Reading the interface of a minibinder for a DUF222 domain-containing protein

The binder covers a mostly helical surface of its target, a DUF222 domain-containing protein, where nonpolar patches lie among charged side chains and stretches of loop.

Target sequence: MDYAAYDEAEQRLVDAVMAKTIDEGSLWIEFDRLRSLVPMVEPAADRERAERSLASLESALNYKAPPMSDELAAAIRVQSQALLSDAAPAERVELLETAIAEIGRIAGTASGAEASRIRHLSEPLASDLEAIRITSDPNYHGGNPGSAD

Starting binder, a helical design of 64 residues: SYEIVLETAEKLWFASAIGNRKEGERVLEDYYQETGDLASKEDVKRIYDRLPAPYIIDVIRVMN

Folding the sequences together gives this model.
Amino acid sequence: MDYAAYDEAEQRLVDAVMAKTIDEGSLWIEFDRLRSLVPMVEPAADRERAERSLASLESALNYKAPPMSDELAAAIRVQSQALLSDAAPAERVELLETAIAEIGRIAGTASGAEASRIRHLSEPLASDLEAIRITSDPNYHGGNPGSAD
Amino acid sequence: SYEIVLETAEKLWFASAIGNRKEGERVLEDYYQETGDLASKEDVKRIYDRLPAPYIIDVIRVMN
């Protein structure tokens, strides 16, 4: 079979999962049917693509979120409030700066990999802040030494 | 309105986890067609474009 035919079959299962029109037993029956199609995909490069796509689907279907720490939950609330704000650009700059600082403080109360995970939450905020500064201030130069430690 | 945002974010997380960018764009368009809320669509898209798949699911859990 060609890859387009395989992809269409996979897409039907994806659509059913997202629409929540398929129960768990039926979901895994249909998944096993997709798995049986993969060896029939031609050429070999497209078969390998189908294998990777099916593996990603299986991983997503089996994903269980790890337990949420209090520190991570607090940092996510800070991040979400800043990302979802509809304030004017000048006020958004202040909200983003405050959120980045607060996420940094929360990360300081956590250890190891948890601290790193929390610190990464400020990356989308820093990107938004940079974008606003570039478009709102023609004299702004990103990465300037003015952000000393 | 939070319920619709959370359902949309869950679908976007799944689209991201399976590597299907077209599916994510379709989910965002369906959200806009259903709600008429362009500002909320842009906020959800910002989350989708900026966060790795594991962080999207964590946002969903916290916003519940």

One part of this target surface includes V14, M18, L57 and A60. It continues across the loop around P66 to I76, L83 and L84, and on to the helix carrying R117 and D128. All structures and binding effects here are computed predictions, not experimental findings. Each mutant is made from the working design, the best so far, and its mutations are carried forward only where stated.

1. Problem: Do I57W and R61M give the target a stronger predicted partner than the starting design? Solution: No, a weaker one. Binder I57 only grazes target Y63, while binder R61 rests against A65 and M68 and hydrogen-bonds to the P66 backbone. Methionine cannot make that bond, which may matter, but the mutant has no reliable pose and the two effects cannot be separated.

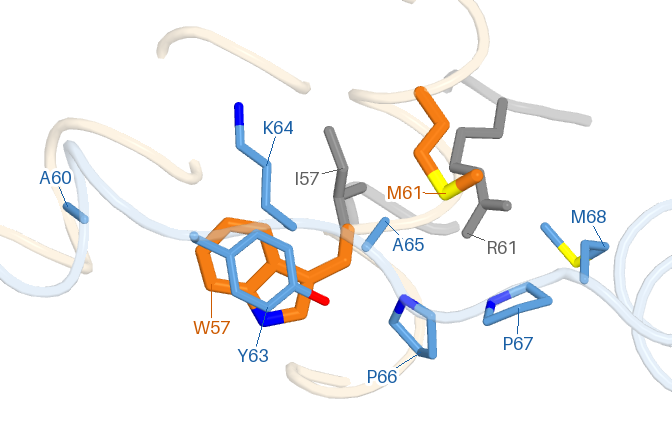
R61M and I57W laid onto the earlier pose near target Y63, A65, P66 and M68, with old side chains gray, new ones orange and target residues blue. Throughout, dashed lines are the polar contacts of just the one model drawn; the text goes by what most predictions agree on, which may be fewer bonds.

2. Problem: Describe the change in predicted affinity from S40M and D43G. Solution: It rises, and this becomes the working design. In binder helix 3, position 40 has no steady target contact before or after. D43 lies against target L84, whereas glycine only brushes L83 and L84, and binder R46 gains a hydrogen bond to the target S85 backbone. Removing a charge beside leucine may help, though neither mutation is tested alone.

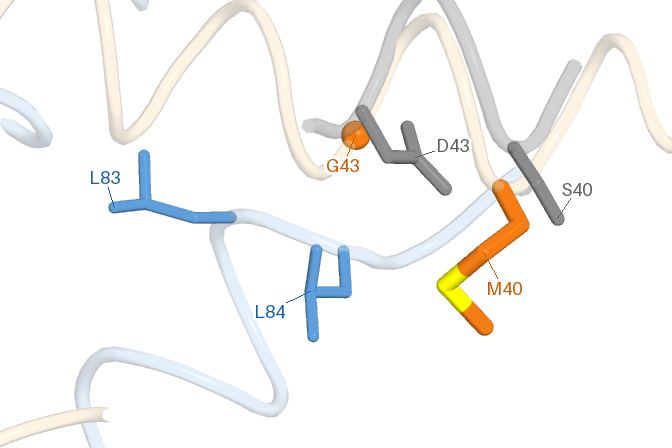
D43G and S40M with target L83 and L84.

3. Problem: True or false: relative to the working design, A17I and D58I are predicted to favor binding. Solution: False; they are predicted to disfavor it strongly. Binder A17 touches target A60, and binder D58 meets M68 and I76 while forming a salt bridge with R117. The mutant cannot be placed with confidence, so crowding at 17 and the missing charge at 58 are only possible causes.

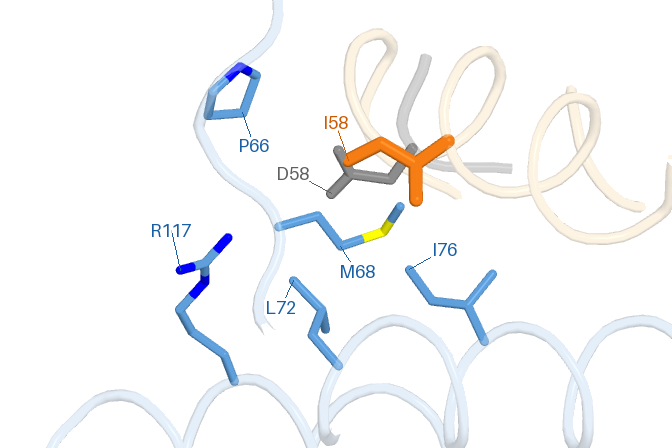
D58I with target M68, I76 and R117.

4. Problem: True or false: E10L strengthens predicted binding. Solution: False; predicted binding gets much weaker. E10, in binder helix 1, forms a salt bridge with target K20. No dependable pose emerges with leucine, which cannot pair with lysine, so the charge pair appears important.

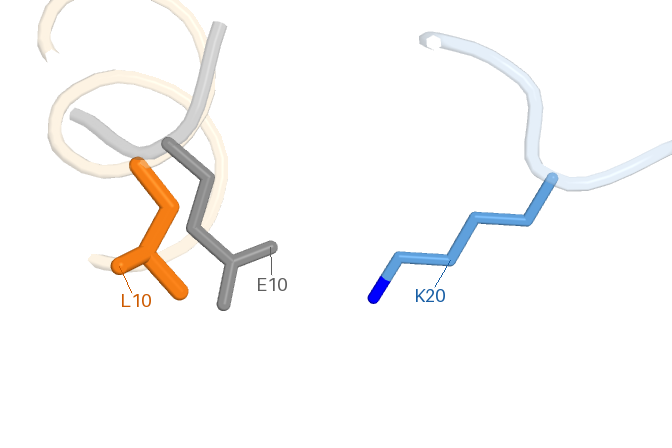
E10L laid onto the earlier pose beside target K20.

5. Problem: Is the target expected to gain a stronger partner from E23D and V59L? Solution: No, a weaker one. Binder E23 hydrogen-bonds to target Q11 and leans on M18, while binder V59 contacts I76. Aspartate may fall short of Q11, or leucine may fit poorly, but the mutant's placement is uncertain.

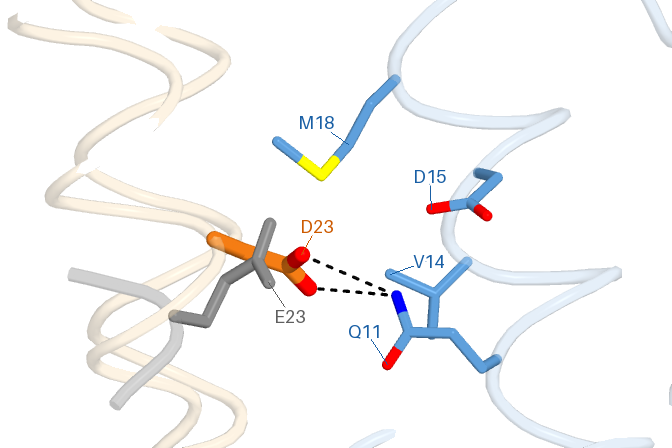
E23D with target Q11, D15 and M18.

6. Problem: What happens to predicted affinity with R50M and L51M? Solution: It falls. Binder R50, in helix 3, and L51, in the following loop, both sit against target P124. With no trustworthy model of the new complex, the contacts do not show which methionine is at fault.

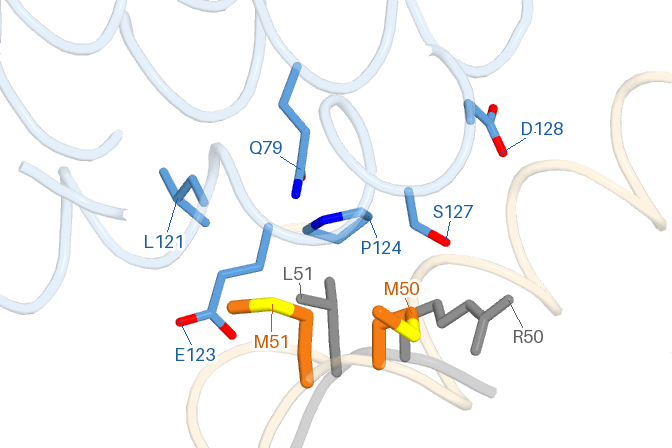
R50M and L51M with target Q79, P124, S127 and D128.

7. Problem: True or false: F14W would favor modelled binding over the working design. Solution: False; it is predicted to disfavor binding greatly. F14, in binder helix 1, nestles among target V14, V17, M18, L57, A60 and L61. Tryptophan yields no settled pose, and its larger ring system may not fit this nonpolar pocket.

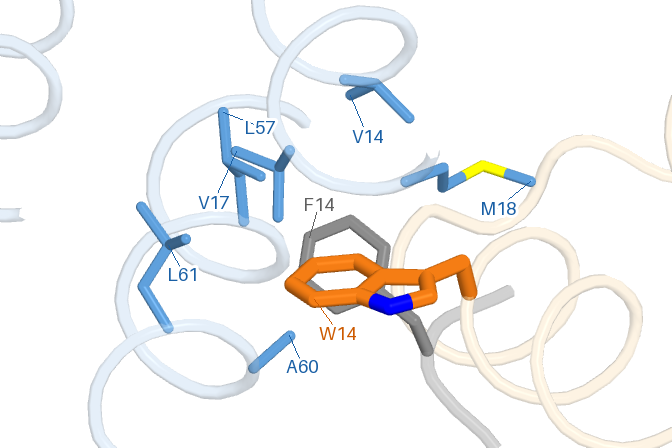
F14W among target V14, V17, M18, L57, A60 and L61.

8. Problem: True or false: R61Q strengthens computed binding. Solution: False; computed binding weakens. This isolates the helix 4 arginine that contacts target A65, M68 and the P66 backbone. Glutamine can donate a hydrogen bond but is shorter, so it may lack the reach, although its placement here is unresolved.

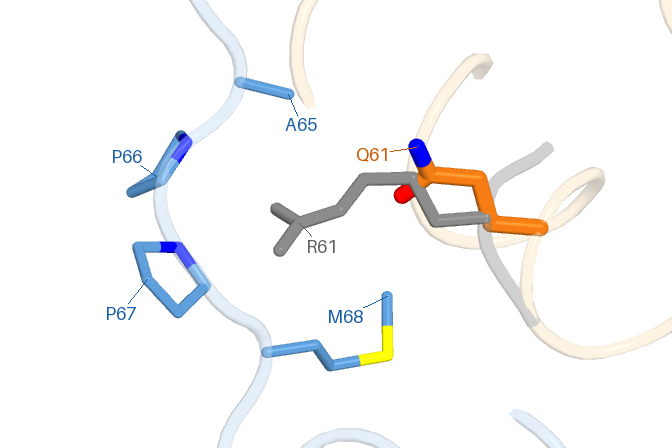
R61Q with target A65, P66 and M68.

9. Problem: Does G43A make a stronger predicted partner than the working design? Solution: No, a weaker one. Glycine skims target L83 and L84, and alanine only L84. Binder R46 loses its bond to the S85 backbone, and binder I57 and D58 lose contact with Y63 and I76, respectively. New contacts, from binder N20 to target Q11 and binder R46 to L84, apparently do not compensate. Even a methyl group may shift how the binder sits.

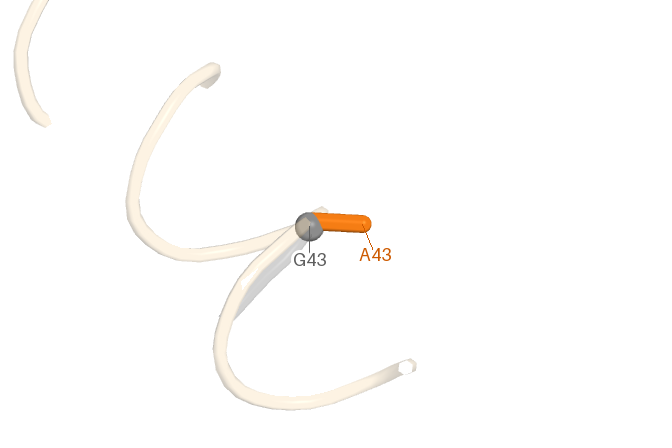
G43A with the old binder laid onto the new pose and no target residue close enough to draw.

10. Problem: Describe how Y55Q changes predicted affinity. Solution: It rises sharply, and the mutation joins the working design. In binder helix 4, tyrosine lies against target H120 and L121. Glutamine keeps the L121 contact and adds a hydrogen bond to Q79. Binder R50 now reaches target L83, and binder L51 reaches Q79 and L83, suggesting that the smaller side chain lets its neighbors settle closer.

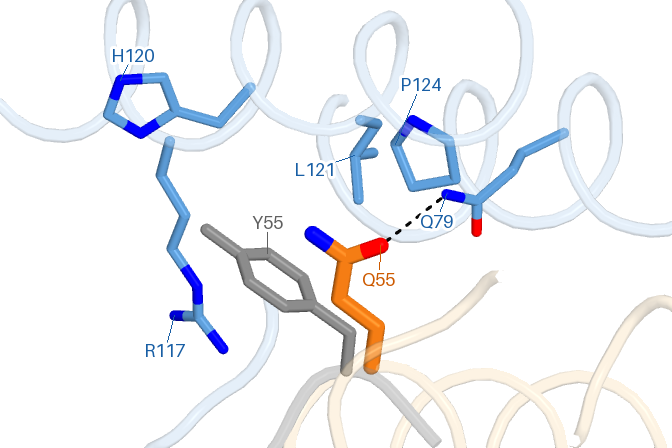
Y55Q with target Q79, H120 and L121.

11. Problem: True or false: compared with the working design, F14L and Q55L are expected to favor binding. Solution: False; they are expected to disfavor it heavily. Leucine at 14 may underfill the pocket around target M18 and L57, and leucine at 55 cannot hydrogen-bond to target Q79. Either could contribute, and no reliable pose settles the matter.

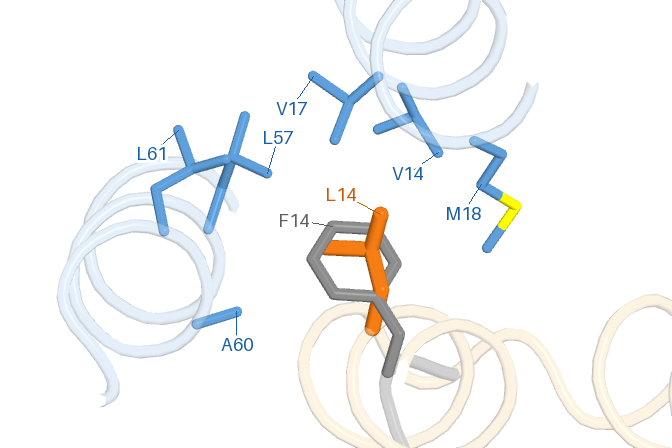
F14L among target V14, M18, L57 and L61.

12. Problem: True or false: N20D strengthens predicted binding. Solution: False; predicted binding becomes far weaker. This binder loop position only grazes target Q11 with either side chain. Binder A39 loses contact with target D86, and binder R46 leaves R92 while gaining a bond to the L84 backbone. Added negative charge on the side facing target D15 may be unfavorable, but the contacts do not explain so large a drop.

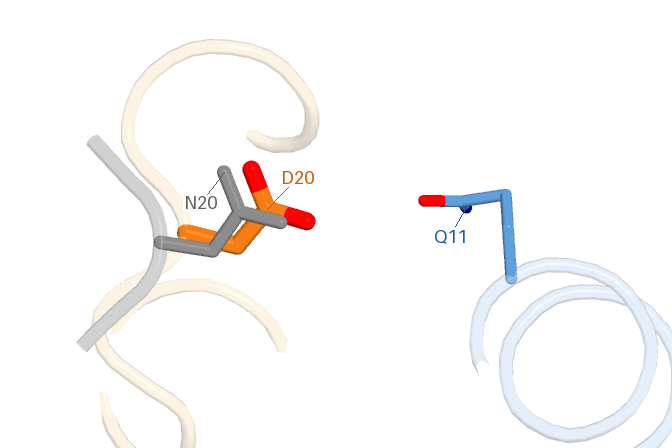
N20D beside target Q11.

13. Problem: Does I47V give the target a stronger partner in the predictions? Solution: No, a weaker one. In binder helix 3, both isoleucine and valine press against target L83 and L84. Valine is one carbon smaller and may fill the space less well in this design, though its contact partners are unchanged.

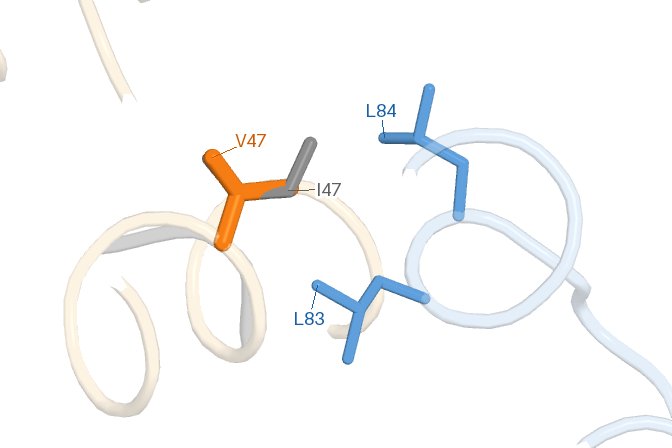
I47V with target L83 and L84.

14. Problem: How does predicted affinity respond to R46N? Solution: It falls. Binder R46 hydrogen-bonds to the backbone of target L83 and S85 and lies against L83 and R92. Asparagine keeps only the L83 interactions. Arginine's reach seems to outweigh any repulsion from the similarly charged R92.

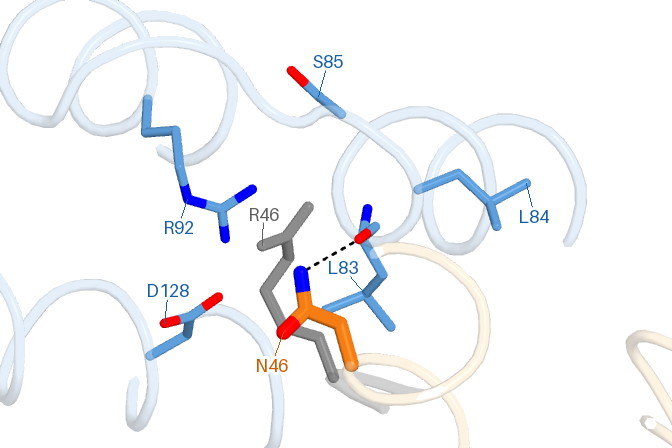
R46N with target L83, S85 and R92.

15. Problem: True or false: relative to the working design, A17N and R61W would favor computed binding. Solution: False; computed binding suffers badly. Asparagine adds bulk and polarity where binder A17 meets target A60, and tryptophan replaces the arginine bonded to the target P66 backbone. Both are plausible costs, but the new contacts cannot be assigned.

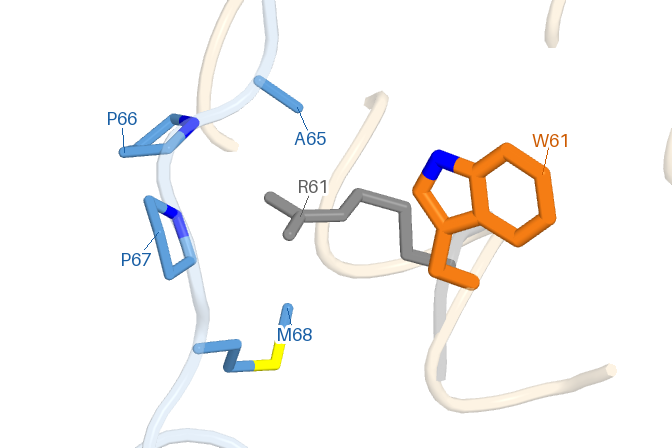
R61W with target A65, P66 and M68.

16. Problem: True or false: E10R and E23F strengthen modelled binding. Solution: False; modelled binding gets much weaker. E10R puts a positive charge where the binder pairs with target K20, and E23F removes the group bonded to target Q11. No convincing pose results, but the outcome agrees with E10L in suggesting that position 10 needs an acid.

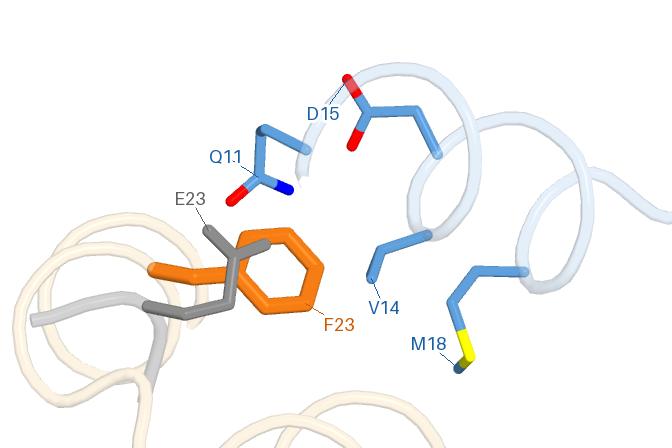
E23F with target Q11, D15 and M18.

17. Problem: Are R26M and V62S predicted to give the target a stronger partner? Solution: No, a far weaker one. Binder R26 forms a salt bridge with target D15, and binder V62 sits among M68, A73, I76 and R77. Methionine lacks the charge, and serine offers little nonpolar surface. Either loss could matter, and the mutant's position remains unclear.

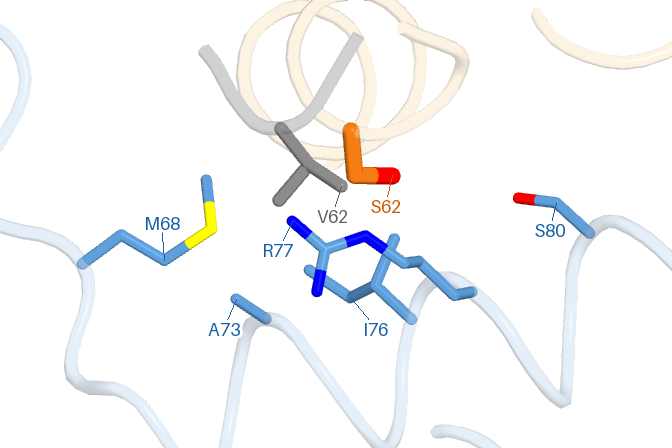
V62S with target M68, A73, I76 and R77.

18. Problem: Describe the effect of E23L and R61Q on predicted affinity. Solution: It falls steeply. Binder L23 keeps target M18 and no longer sets an acid near D15, but loses the Q11 hydrogen bond. Binder Q61 keeps M68 but loses A65 and the P66 bond. Elsewhere, binder A17, A39 and R46 lose packing contacts, while N20 and R46 gain hydrogen bonds. R61Q is already unfavorable alone in an earlier design, so the share due to E23L is uncertain.

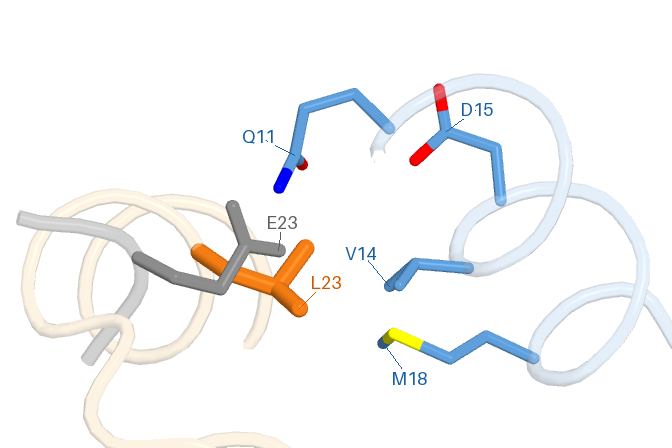
E23L with target Q11, D15 and M18.

19. Problem: True or false: relative to the working design, A9L and I47V are predicted to favor binding. Solution: True, and both are kept. Binder position 9 has no steady target contact either way, and V47 still meets target L83 and L84. Binder R46 gains a salt bridge with D128 and binder R50 reaches S127, while binder Q55 loses Q79 and L121, and binder D58 loses its bridge to R117. Because I47V alone is unfavorable in the same design, the gain points to A9L, perhaps acting through packing within the binder.

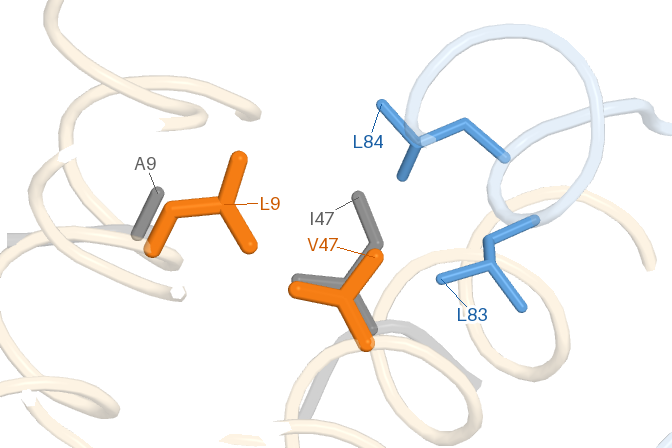
I47V and A9L with target L83 and L84.

The best design of the series is mutant 19, which carries A9L, S40M, D43G, I47V and Y55Q and is predicted to bind far better than the start.

Final sequence: SYEIVLETLEKLWFASAIGNRKEGERVLEDYYQETGDLAMKEGVKRVYDRLPAPQIIDVIRVMN

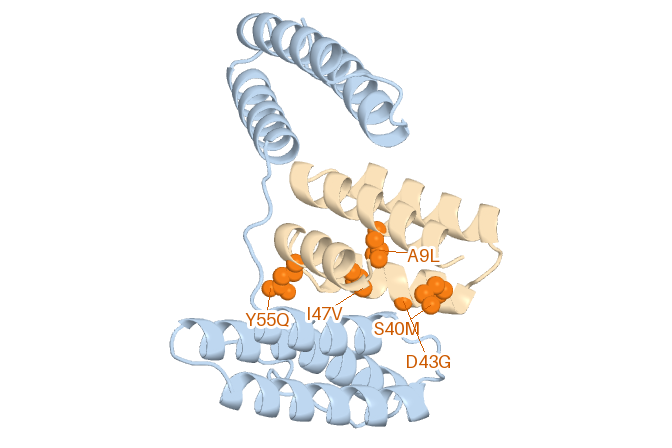
The whole final complex, with the target pale blue, the binder pale orange and side chains that differ from the start as orange spheres.

For this target, the predictions favor a nonpolar anchor flanked by polar partners. The clearest preferences on the binder are phenylalanine at 14 for the pocket around target M18 and L57, glutamate at 10 for target K20, and long arginines at 46 and 61 to reach the target backbone. They also favor glycine over alanine at 43 and glutamine over tyrosine at 55, although that glutamine's contacts do not persist in the final complex. A branched nonpolar residue at 47 covers target L83 and L84, with valine coming out ahead only alongside leucine at 9.

Paired mutations give less direct support for keeping the binder's small A17, hydrogen-bonding E23, positive R26, acidic D58 and nonpolar V62. The changes to avoid, according to the predictions, are resizing the anchor at 14, removing or reversing the charge at 10, placing an acid at 20, and shortening the arginines at 46 and 61.